# Edits to a minibinder against a DUF4296 domain-containing protein

A tyrosine on one of the target's helices offered the starting binder both an aromatic ring to lie against and a hydrogen-bonding partner. The target was a DUF4296 domain-containing protein from Bacteroidota, possibly one domain of a longer chain, and the binder was a 77-residue minibinder. All structures were generated by a model, and their effects on binding were computed, not measured.

Target sequence: MRVAFFWVLLLAVSCKPHSELIYEDEMLELIPDSIIGPDKMAAILMDVHLAEATVQETASDSVRMQKDKILAGYYGYILELHGENQEHFVQSYRYYEAHPLILNRVYQQVIEDLSLLERKYK

Starting binder: SYENLPEFLKESIIKLAKELVEIGKEVIEEIDVSEETKKEFEEIAEDLLSNLDKLPPYKVLEKANKFMDFVEEVENN

Here is the predicted structure of the unmutated complex.
Amino acid sequence: MRVAFFWVLLLAVSCKPHSELIYEDEMLELIPDSIIGPDKMAAILMDVHLAEATVQETASDSVRMQKDKILAGYYGYILELHGENQEHFVQSYRYYEAHPLILNRVYQQVIEDLSLLERKYK
Amino acid sequence: SYENLPEFLKESIIKLAKELVEIGKEVIEEIDVSEETKKEFEEIAEDLLSNLDKLPPYKVLEKANKFMDFVEEVENN
């Protein structure tokens, strides 16, 4: 099967550890203690995107033109509720950005939770 | 101040979604499937890429993940 050979060849050529593509759960356990953990990161991002949806549904032109300012207020409140600050959140988020499979895994949880909320209140 | 976070997060999510779609397109071009199947996946990818600014960023990423799920299913079957 040429497809299986193609995947093996890609892994051999890329220099990136095969573990980033296969061992997502082990990578979640190796996140440094200085970085916001994946469960807490997912909770913060869920609250952030729920706030974004709330602002979007409040549909005045004035609110839309001030959207970023209003959301920034919500983000500050959300971070404080989780015992976090902007510097630690951004530092942690940049770690996840450098590890796209971990970031995608965190967002899969956020998407699932937001989709369940949409079904419940539709 | 927190004024940069909304755009920072939006750009990050859109970048991730684009990366997933591009990987999926490359996989489809390399696997042994009919040209009709390749066209179907290209149309799905183009529809997603055309709607990046029309959906909440997390919904764009959801669609990108579903696209990748379909590509992986075809690759493994």
């Amino acid at each position: 099967m040429r497809v299986a050979f193609f995947w093996v060849l890609l892994l051999a050529v890329s220099c990136k550890p095969h573990s980033e593509l296969i061992y997502e759960d082990e990578m979640l356990e190796l996140i440094p203690d200085s970085i916001i953990g994946p469960d807490k990161m997912a909770a913060i991002l869920m609250d952030v995107h729920l706030a974004e949806a709330t602002v979007q549904e409040t549909a005045s032109d004035s609110v839309r033109m001030q959207k970023d300012k209003i959301l920034a207020g919500y983000y500050g409140y959300i971070l404080e509720l989780h015992g976090e600050n902007q510097e630690h959140f951004v530092q942690s988020y940049r770690y996840y950005e450098a590890h796209p499979l971990i970031l995608n895994r965190v967002y899969q949880q956020v998407i699932e939770d937001l989709s369940l909320l949409e079904r419940k209140y539709k | 101040s927190y004024e940069n976070l909304p755009e920072f997060l939006k750009e990050s999510i859109i970048k991730l979604a684009k990366e997933l779609v591009e990987i999926g397109k490359e996989v489809i071009e390399e696997i042994d499937v009919s040209e009709e199947t390749k066209k179907e996946f290209e149309e799905i990818a183009e529809d997603l890429l055309s709607n990046l600014d029309k959906l909440p960023p997390y919904k764009v990423l959801e669609k990108a993940n579903k696209f990748m799920d379909f590509v992986e299913e075809v690759e493994n079957n």

That tyrosine, target Tyr93, met Phe8, Leu9 and Ser12 on the binder's first helix. The binder's N-terminal loop lay by target Gln86, and its third helix ran past target Tyr107 and Ile111. A script chose the edits, all in the binder, and each round was compared with the parent, the best design up to that point.

## Round 1: positions 20 and 75

Methionine in place of Leu20 and aspartate in place of Glu75 gave a predicted loss. On the first helix, Met20 settled against target Asn104, which leucine had only grazed. On the third, Asp75 exchanged packing on target Val3 for a salt bridge with target Arg2. These seemingly favorable contacts did not explain the loss.

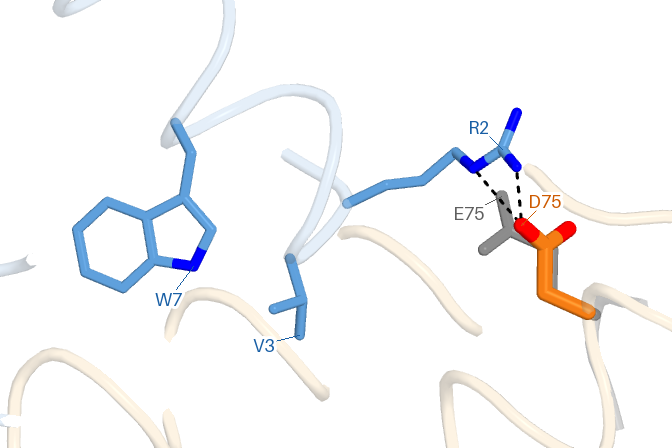
Aspartate in place of Glu75 near target Arg2, Val3 and Trp7, with the old side chain gray, the new one orange and target residues blue. Only one of the repeated predictions is pictured each time, with dashes for its possible hydrogen bonds; only those that persist from model to model count as bonds in the text.

## Round 2: positions 8 and 20

With histidine in place of Phe8 and methionine in place of Leu20, the design scored below the parent. His8 stayed against target Tyr93 and added a hydrogen bond to target Glu97. However, the binder shifted, Met20 moved to target Phe6, and binder Leu61 left target Ile111. The new polar bond may not have repaid the lost hydrophobic packing.

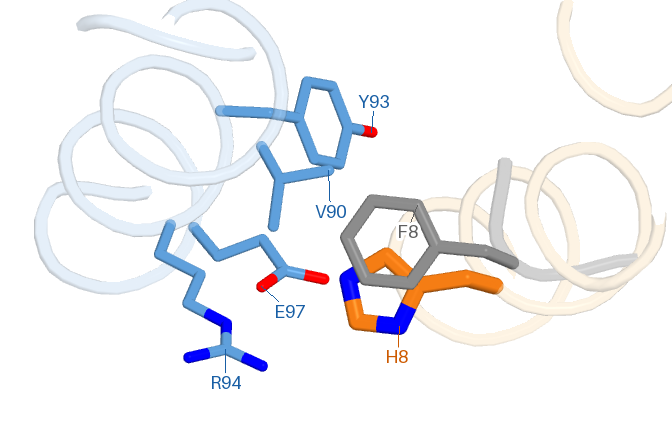
Histidine in place of Phe8, with target Tyr93, Arg94 and Glu97.

## Round 3: positions 2 and 16

Leucine in place of Tyr2 and valine in place of Leu16 were predicted to impair binding severely. The model found no reliable binding arrangement. In the parent, loop residue Tyr2 had covered target Ala72, Gly76, Leu79 and Gln86, while Leu16 had reached target Pro100, Leu103 and Asn104 from the first helix. Both replacements were smaller and may have left gaps.

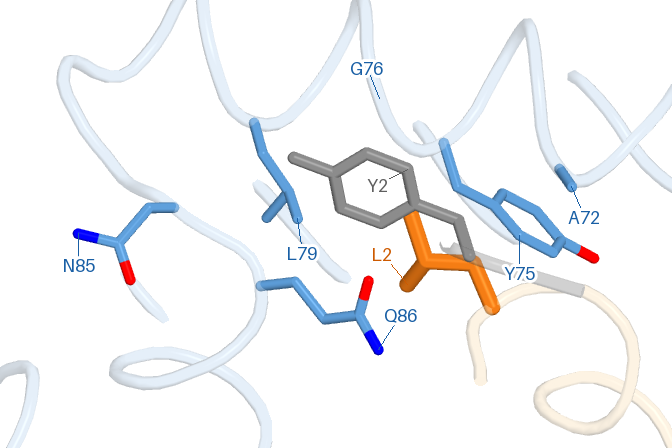
Leucine in place of Tyr2, with target Ala72, Gly76, Leu79 and Gln86.

## Round 4: positions 8 and 61

Threonine in place of Phe8, paired with isoleucine in place of Leu61, made the design less likely to bind, by the model. Ile61, on the third helix, kept leucine's contacts with target Tyr107 and Ile111, but Thr8 could not hold target Tyr93. The binder moved, gaining packing elsewhere while its Leu9 left target Phe89 and its Lys59 lost a salt bridge with target Glu118. Removing the aromatic ring was a plausible, unisolated cause.

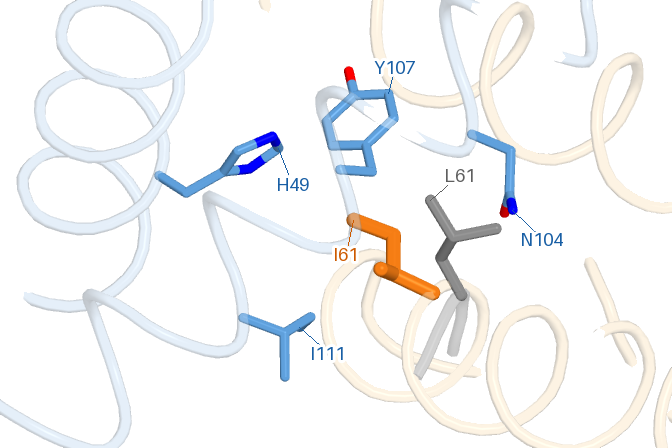
Isoleucine in place of Leu61, with target His49, Tyr107 and Ile111.

## Round 5: positions 5, 13 and 61

A large predicted loss followed arginine in place of Leu5, valine in place of Ile13 and tryptophan in place of Leu61. The binder could not be placed with confidence. Arginine brought charge to a first-helix position that had faced target Tyr75 and Phe89, while the other edits shrank one partner of target Tyr107 and enlarged another. Any of these could have disrupted the fit.

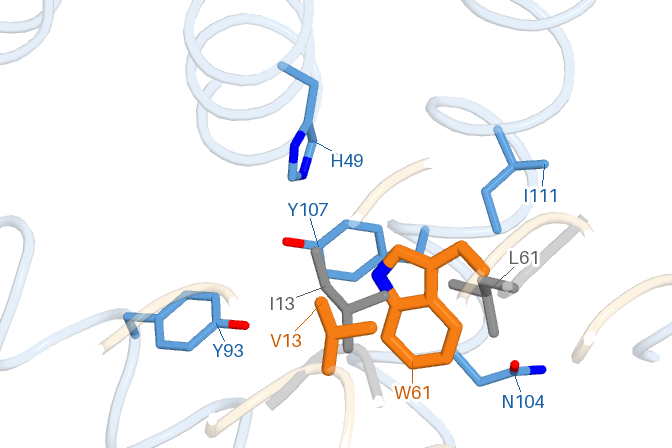
Tryptophan in place of Leu61 and valine in place of Ile13, with target His49, Tyr93, Tyr107 and Ile111.

## Round 6: position 3

Aspartate in place of Glu3 probably impaired predicted binding. Both acids, in the N-terminal loop, only brushed target Ala72. Elsewhere, binder Phe8 gained target Arg94 and binder Leu20 gained target Asn104, so the contacts offered no reason for a loss.

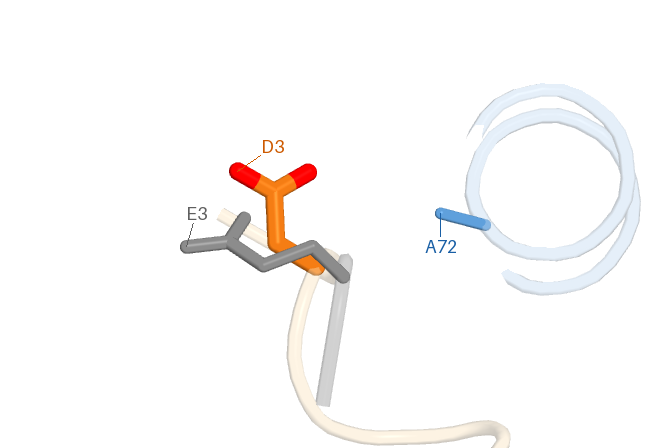
Aspartate in place of Glu3, beside target Ala72.

## Round 7: positions 20, 30 and 57

The design with methionine in place of Leu20, aspartate in place of Glu30 and histidine in place of Pro57 scored far below the parent. No dependable complex emerged. Leu20 had made only faint contact, and neither Glu30 nor Pro57 had engaged the target consistently. Proline restricts the backbone, so its removal might have altered the third helix, but the contacts left the result unexplained.

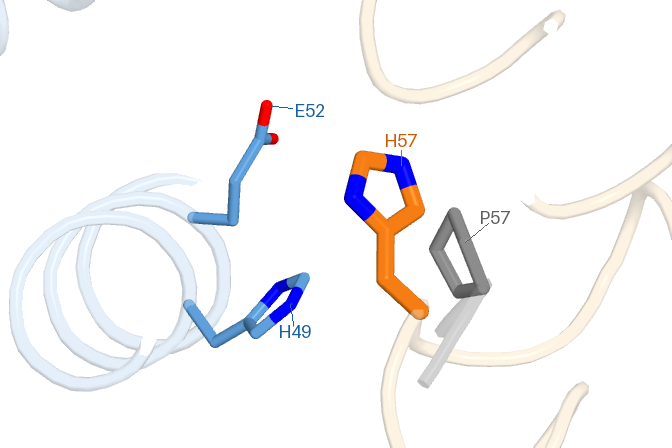
Histidine in place of Pro57, near target His49 and Glu52.

## Round 8: positions 3, 61 and 72

Isoleucine in place of Glu3, isoleucine in place of Leu61 and lysine in place of Glu72 produced a predicted gain. Ile3 found hydrophobic contact with target Val90, and Ile61 added target His49 to its partners. Lys72, on the third helix, lay against target Leu21 and formed a salt bridge with target Glu24, which the former glutamate would be expected to repel.

The binder shifted, bringing its Glu19, Leu20 and Ile23 onto target Pro100, Asn104 and Leu101, respectively. It gave up some Tyr2 packing and the Lys59 salt bridge. Ile61 had also appeared in the losing round 4, and no edit could be credited alone. All three were carried forward.

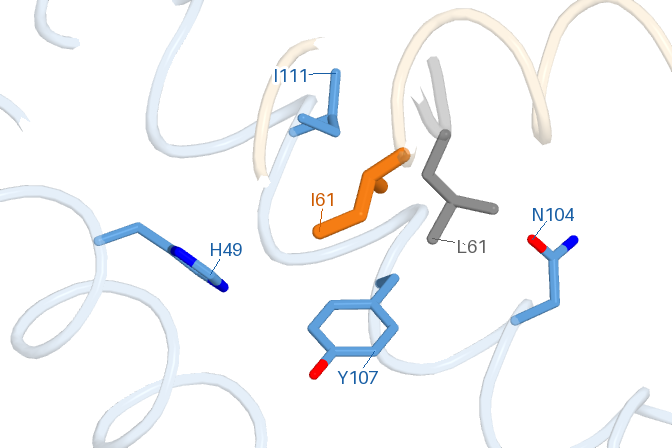
Isoleucine in place of Leu61, with target His49, Asn104, Tyr107 and Ile111.

## Round 9: positions 3 and 61

Leucine in place of Ile3 and valine in place of Ile61 left the design much less likely to bind, by the model. Leu3 lost target Val90 and only skimmed target Gln86, and the shorter Val61 no longer reached target His49. The binder also moved, putting its Glu75 near the like charge of target Glu20. Thinner packing and repulsion may both have contributed.

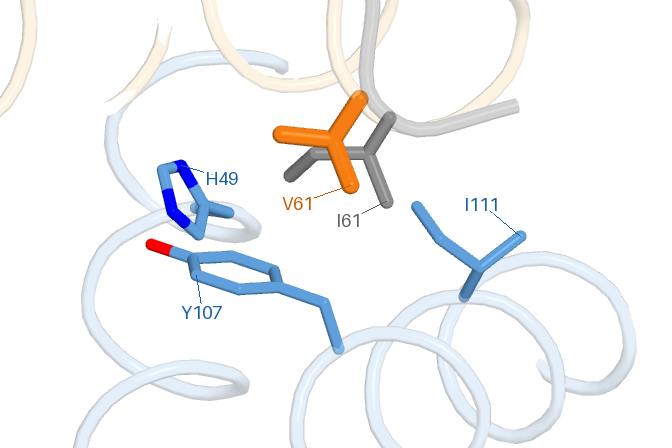
Valine in place of Ile61, with target His49, Tyr107 and Ile111.

## Round 10: positions 5 and 16

Serine in place of Leu5 and phenylalanine in place of Leu16 caused a large predicted loss. The model could not settle on a placement. Small, polar serine presumably could not cover target Tyr75 and Phe89. Phenylalanine may have been too bulky among target Pro100, Leu103, Asn104 and Tyr107, where leucine had fitted.

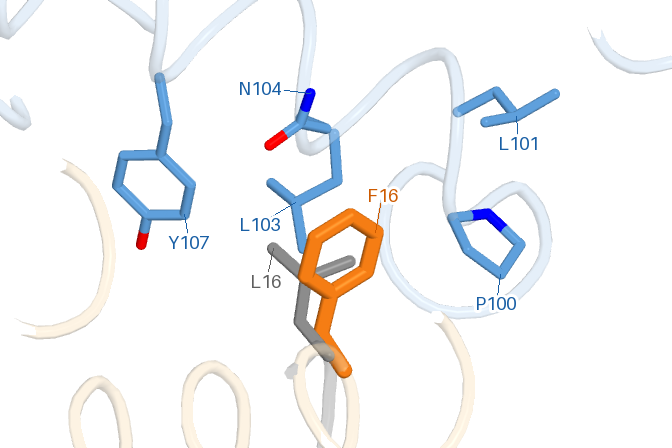
Phenylalanine in place of Leu16, laid onto the parent's pose, with target Pro100, Leu103, Asn104 and Tyr107.

## Round 11: positions 27, 61 and 75

With isoleucine in place of Val27, phenylalanine in place of Ile61 and glutamine in place of Glu75, predicted binding fell sharply. No trustworthy complex was obtained. Val27 had grazed target Leu21, and Glu75 had rested on it. As in round 5, a ring at position 61 may have crowded target His49, Tyr107 and Ile111, although neither round isolated that edit.

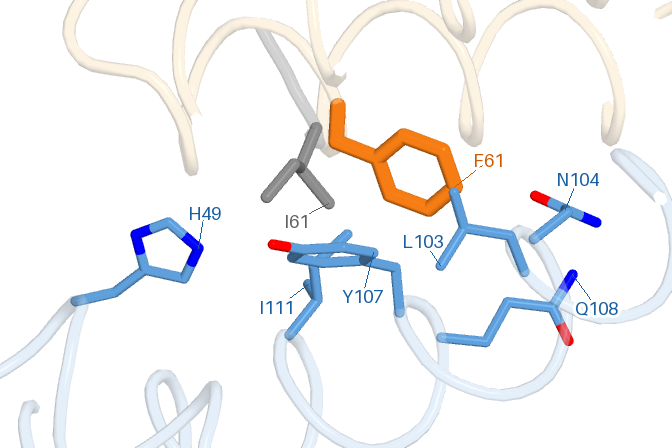
Phenylalanine in place of Ile61, with target His49, Tyr107 and Ile111.

## Round 12: positions 5 and 58

Methionine in place of Leu5 and isoleucine in place of Tyr58 were predicted to improve binding. Met5 retained target Tyr75 and Phe89 but dropped target Gln86. On the third helix, Tyr58 had by then only grazed target Ile111, whereas Ile58 nestled against target His49, Ile111 and Leu114. A compact hydrophobic side chain seemed to suit that patch, though its share of the gain was not separated. Both edits entered the parent.

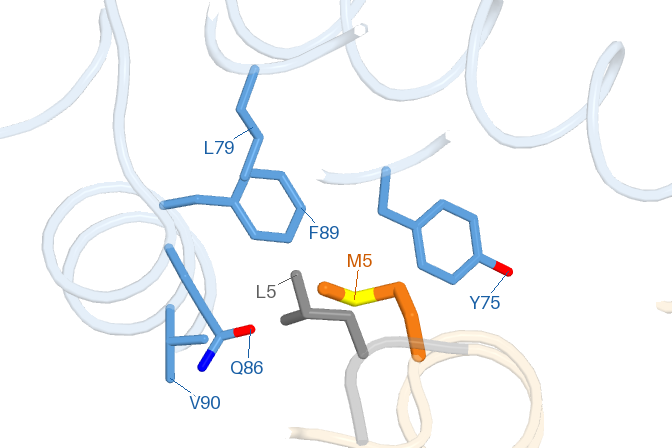
Methionine in place of Leu5, with target Tyr75, Gln86 and Phe89.

## Round 13: positions 68 and 75

Arginine in place of Met68 and aspartate in place of Glu75 scored below the parent. On the third helix, Arg68 traded methionine's packing on target Leu21 for a salt bridge with target Glu24 and hydrogen bonds to target Asn104 and the Leu101 backbone. Asp75 met target Ile22, while binder Leu16 lost target Tyr107. The added polar bonds may not have offset the cost of shielding a charge from water.

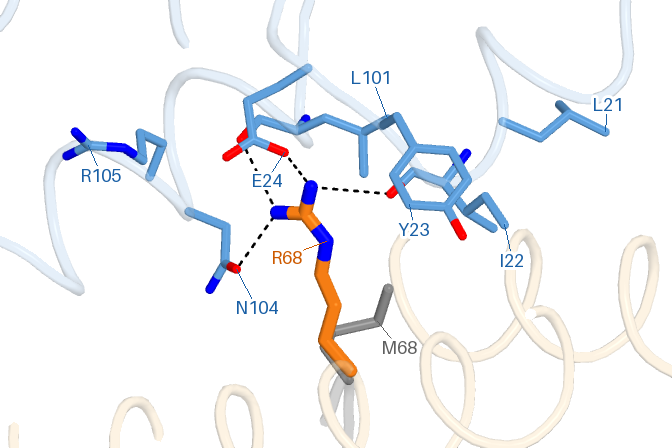
Arginine in place of Met68, with target Leu21, Glu24, Leu101 and Asn104.

## Round 14: positions 3 and 5

Phenylalanine in place of both Ile3 and Met5 left predicted binding about unchanged. Phe3 kept target Gln86 and Val90, and Phe5 added target Leu79 and Gln86 to methionine's aromatic partners. This region apparently had room for rings, but the parent was retained.

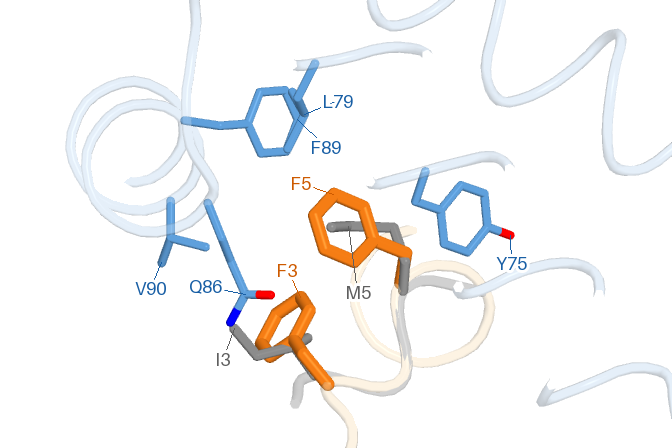
Phenylalanine in place of Met5 and Ile3, with target Tyr75, Leu79, Gln86, Phe89 and Val90.

## Round 15: positions 12, 26 and 69

Aspartate in place of Ser12, isoleucine in place of Glu26 and methionine in place of Asp69 brought a large predicted loss. The binder's position became uncertain. Of the original residues, only Ser12 had steadily engaged the target, hydrogen bonding to its Tyr93 and Glu97. Aspartate would put a negative charge beside that glutamate, making it the likeliest cause.

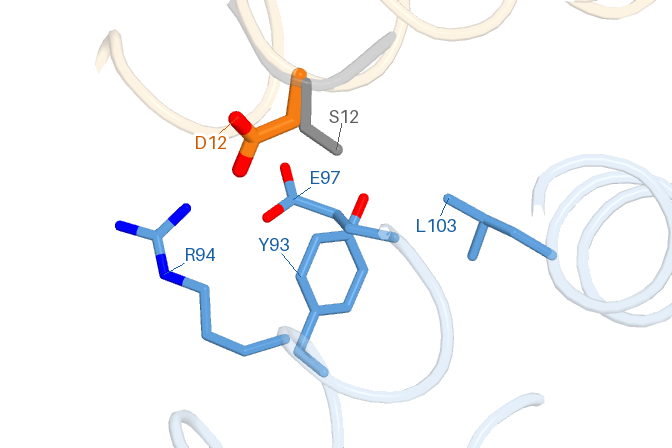
Aspartate in place of Ser12, laid onto the parent's pose, with target Tyr93 and Glu97.

## Round 16: positions 3 and 8

Valine in place of Ile3 and tyrosine in place of Phe8 scored far below the parent. Despite the conservative chemistry, the model gave no convincing complex. Valine may have fallen short of target Gln86 and Val90, or the added hydroxyl may have fitted poorly by target Tyr93. The old contacts did not account for so large an effect.

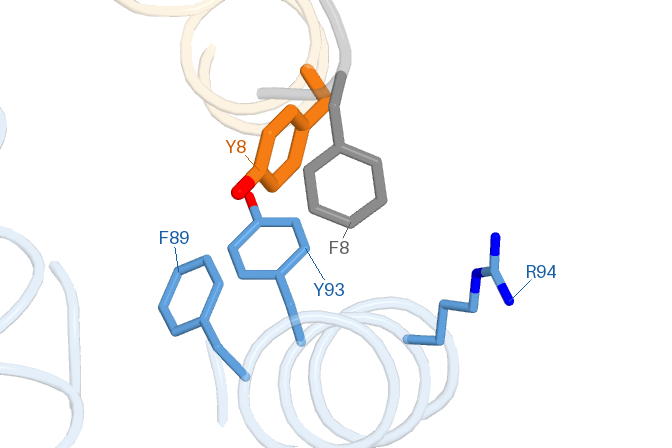
Tyrosine in place of Phe8, with target Phe89, Tyr93 and Arg94.

## Round 17: positions 20, 27 and 62

Arginine in place of Leu20, isoleucine in place of Val27 and aspartate in place of Glu62 were predicted to impair binding. Arg20 still met target Asn104, Ile27 made no lasting contact, and Asp62 rested on target Ile111 from the third helix. The binder shifted, however, pulling its Glu19, Ile23 and Ile61 off target Pro100, Leu101 and Ile111, respectively. That lost packing may explain the decline.

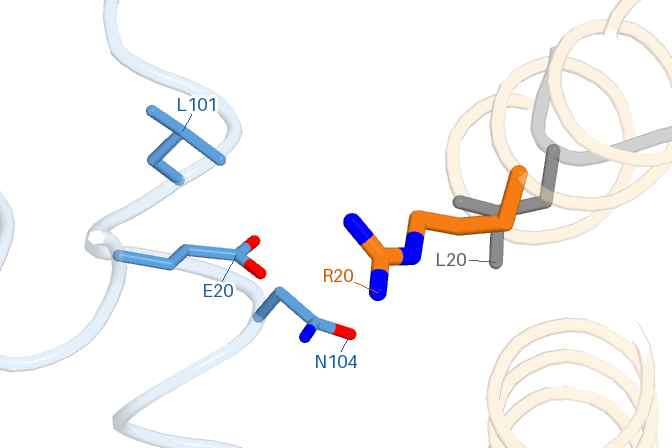
Arginine in place of Leu20, with the parent laid onto the new pose, near target Glu20, Leu101 and Asn104.

## Round 18: position 6

Serine in place of Pro6 made the design more likely to bind, by the model. Near the start of the first helix, proline had leaned on target Tyr75, whereas serine only brushed that ring and target Glu52. Added contact therefore did not explain the gain, which may have come from a less constrained backbone. The edit was kept.

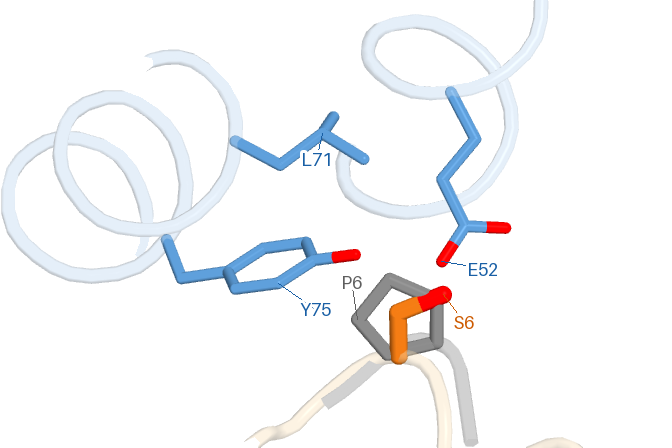
Serine in place of Pro6, with target Glu52, Leu71 and Tyr75.

## Round 19: position 3

Methionine in place of Ile3 scored about level with the parent. The side chain's contact moved from target Gln86 to Val90, and binder Glu75 lost target Leu21. Either hydrophobic residue appeared acceptable here, and isoleucine stayed.

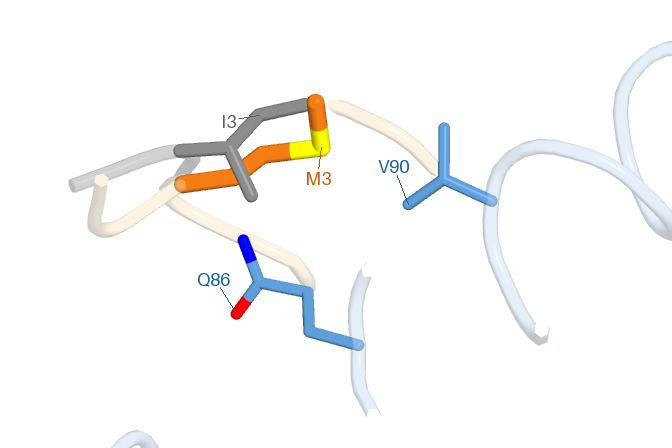
Methionine in place of Ile3, with target Gln86 and Val90.

## The best design and what the target favors

The design from round 18 was the best overall. It scored far above the start and had a confidently predicted interface. It carried Ile3, Met5, Ser6, Ile58, Ile61 and Lys72.

Final binder: SYINMSEFLKESIIKLAKELVEIGKEVIEEIDVSEETKKEFEEIAEDLLSNLDKLPPIKVIEKANKFMDFVKEVENN

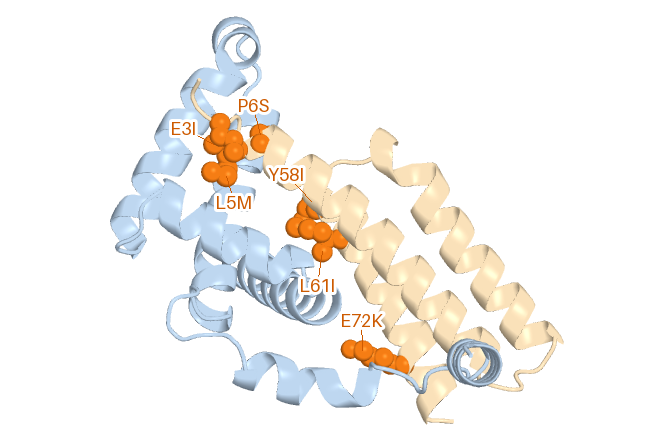
The final complex, with the target pale blue, the binder pale orange and side chains that differ from the start as orange spheres.

Because most edits came in groups, preferences at individual positions remain inferences. Along the first helix, the predictions favored hydrophobic cover: methionine at binder position 5 against target Tyr75 and Phe89, Phe8 and Leu9 against target Tyr93, Ile13 against target Tyr107, and Leu16 against target Pro100, Leu103 and Tyr107. Position 12 appeared to need a small, neutral hydrogen-bonding side chain for target Tyr93 and Glu97. Serine was preferred to proline at position 6, and loop position 3 accepted isoleucine, methionine or phenylalanine near target Gln86 and Val90.

On the third helix, the predictions favored isoleucine at positions 58 and 61 for the patch formed by target His49, Tyr107, Ile111 and Leu114, and a positive charge at position 72 facing target Glu24.

The predictions argued against arginine or serine at position 5, an acid at 12, and rings or valine at 16 and 61. Every design that replaced Phe8 or Leu20 also scored below its parent. New polar bonds did not reliably help, and the model generally preferred designs that preserved close hydrophobic packing along both helices.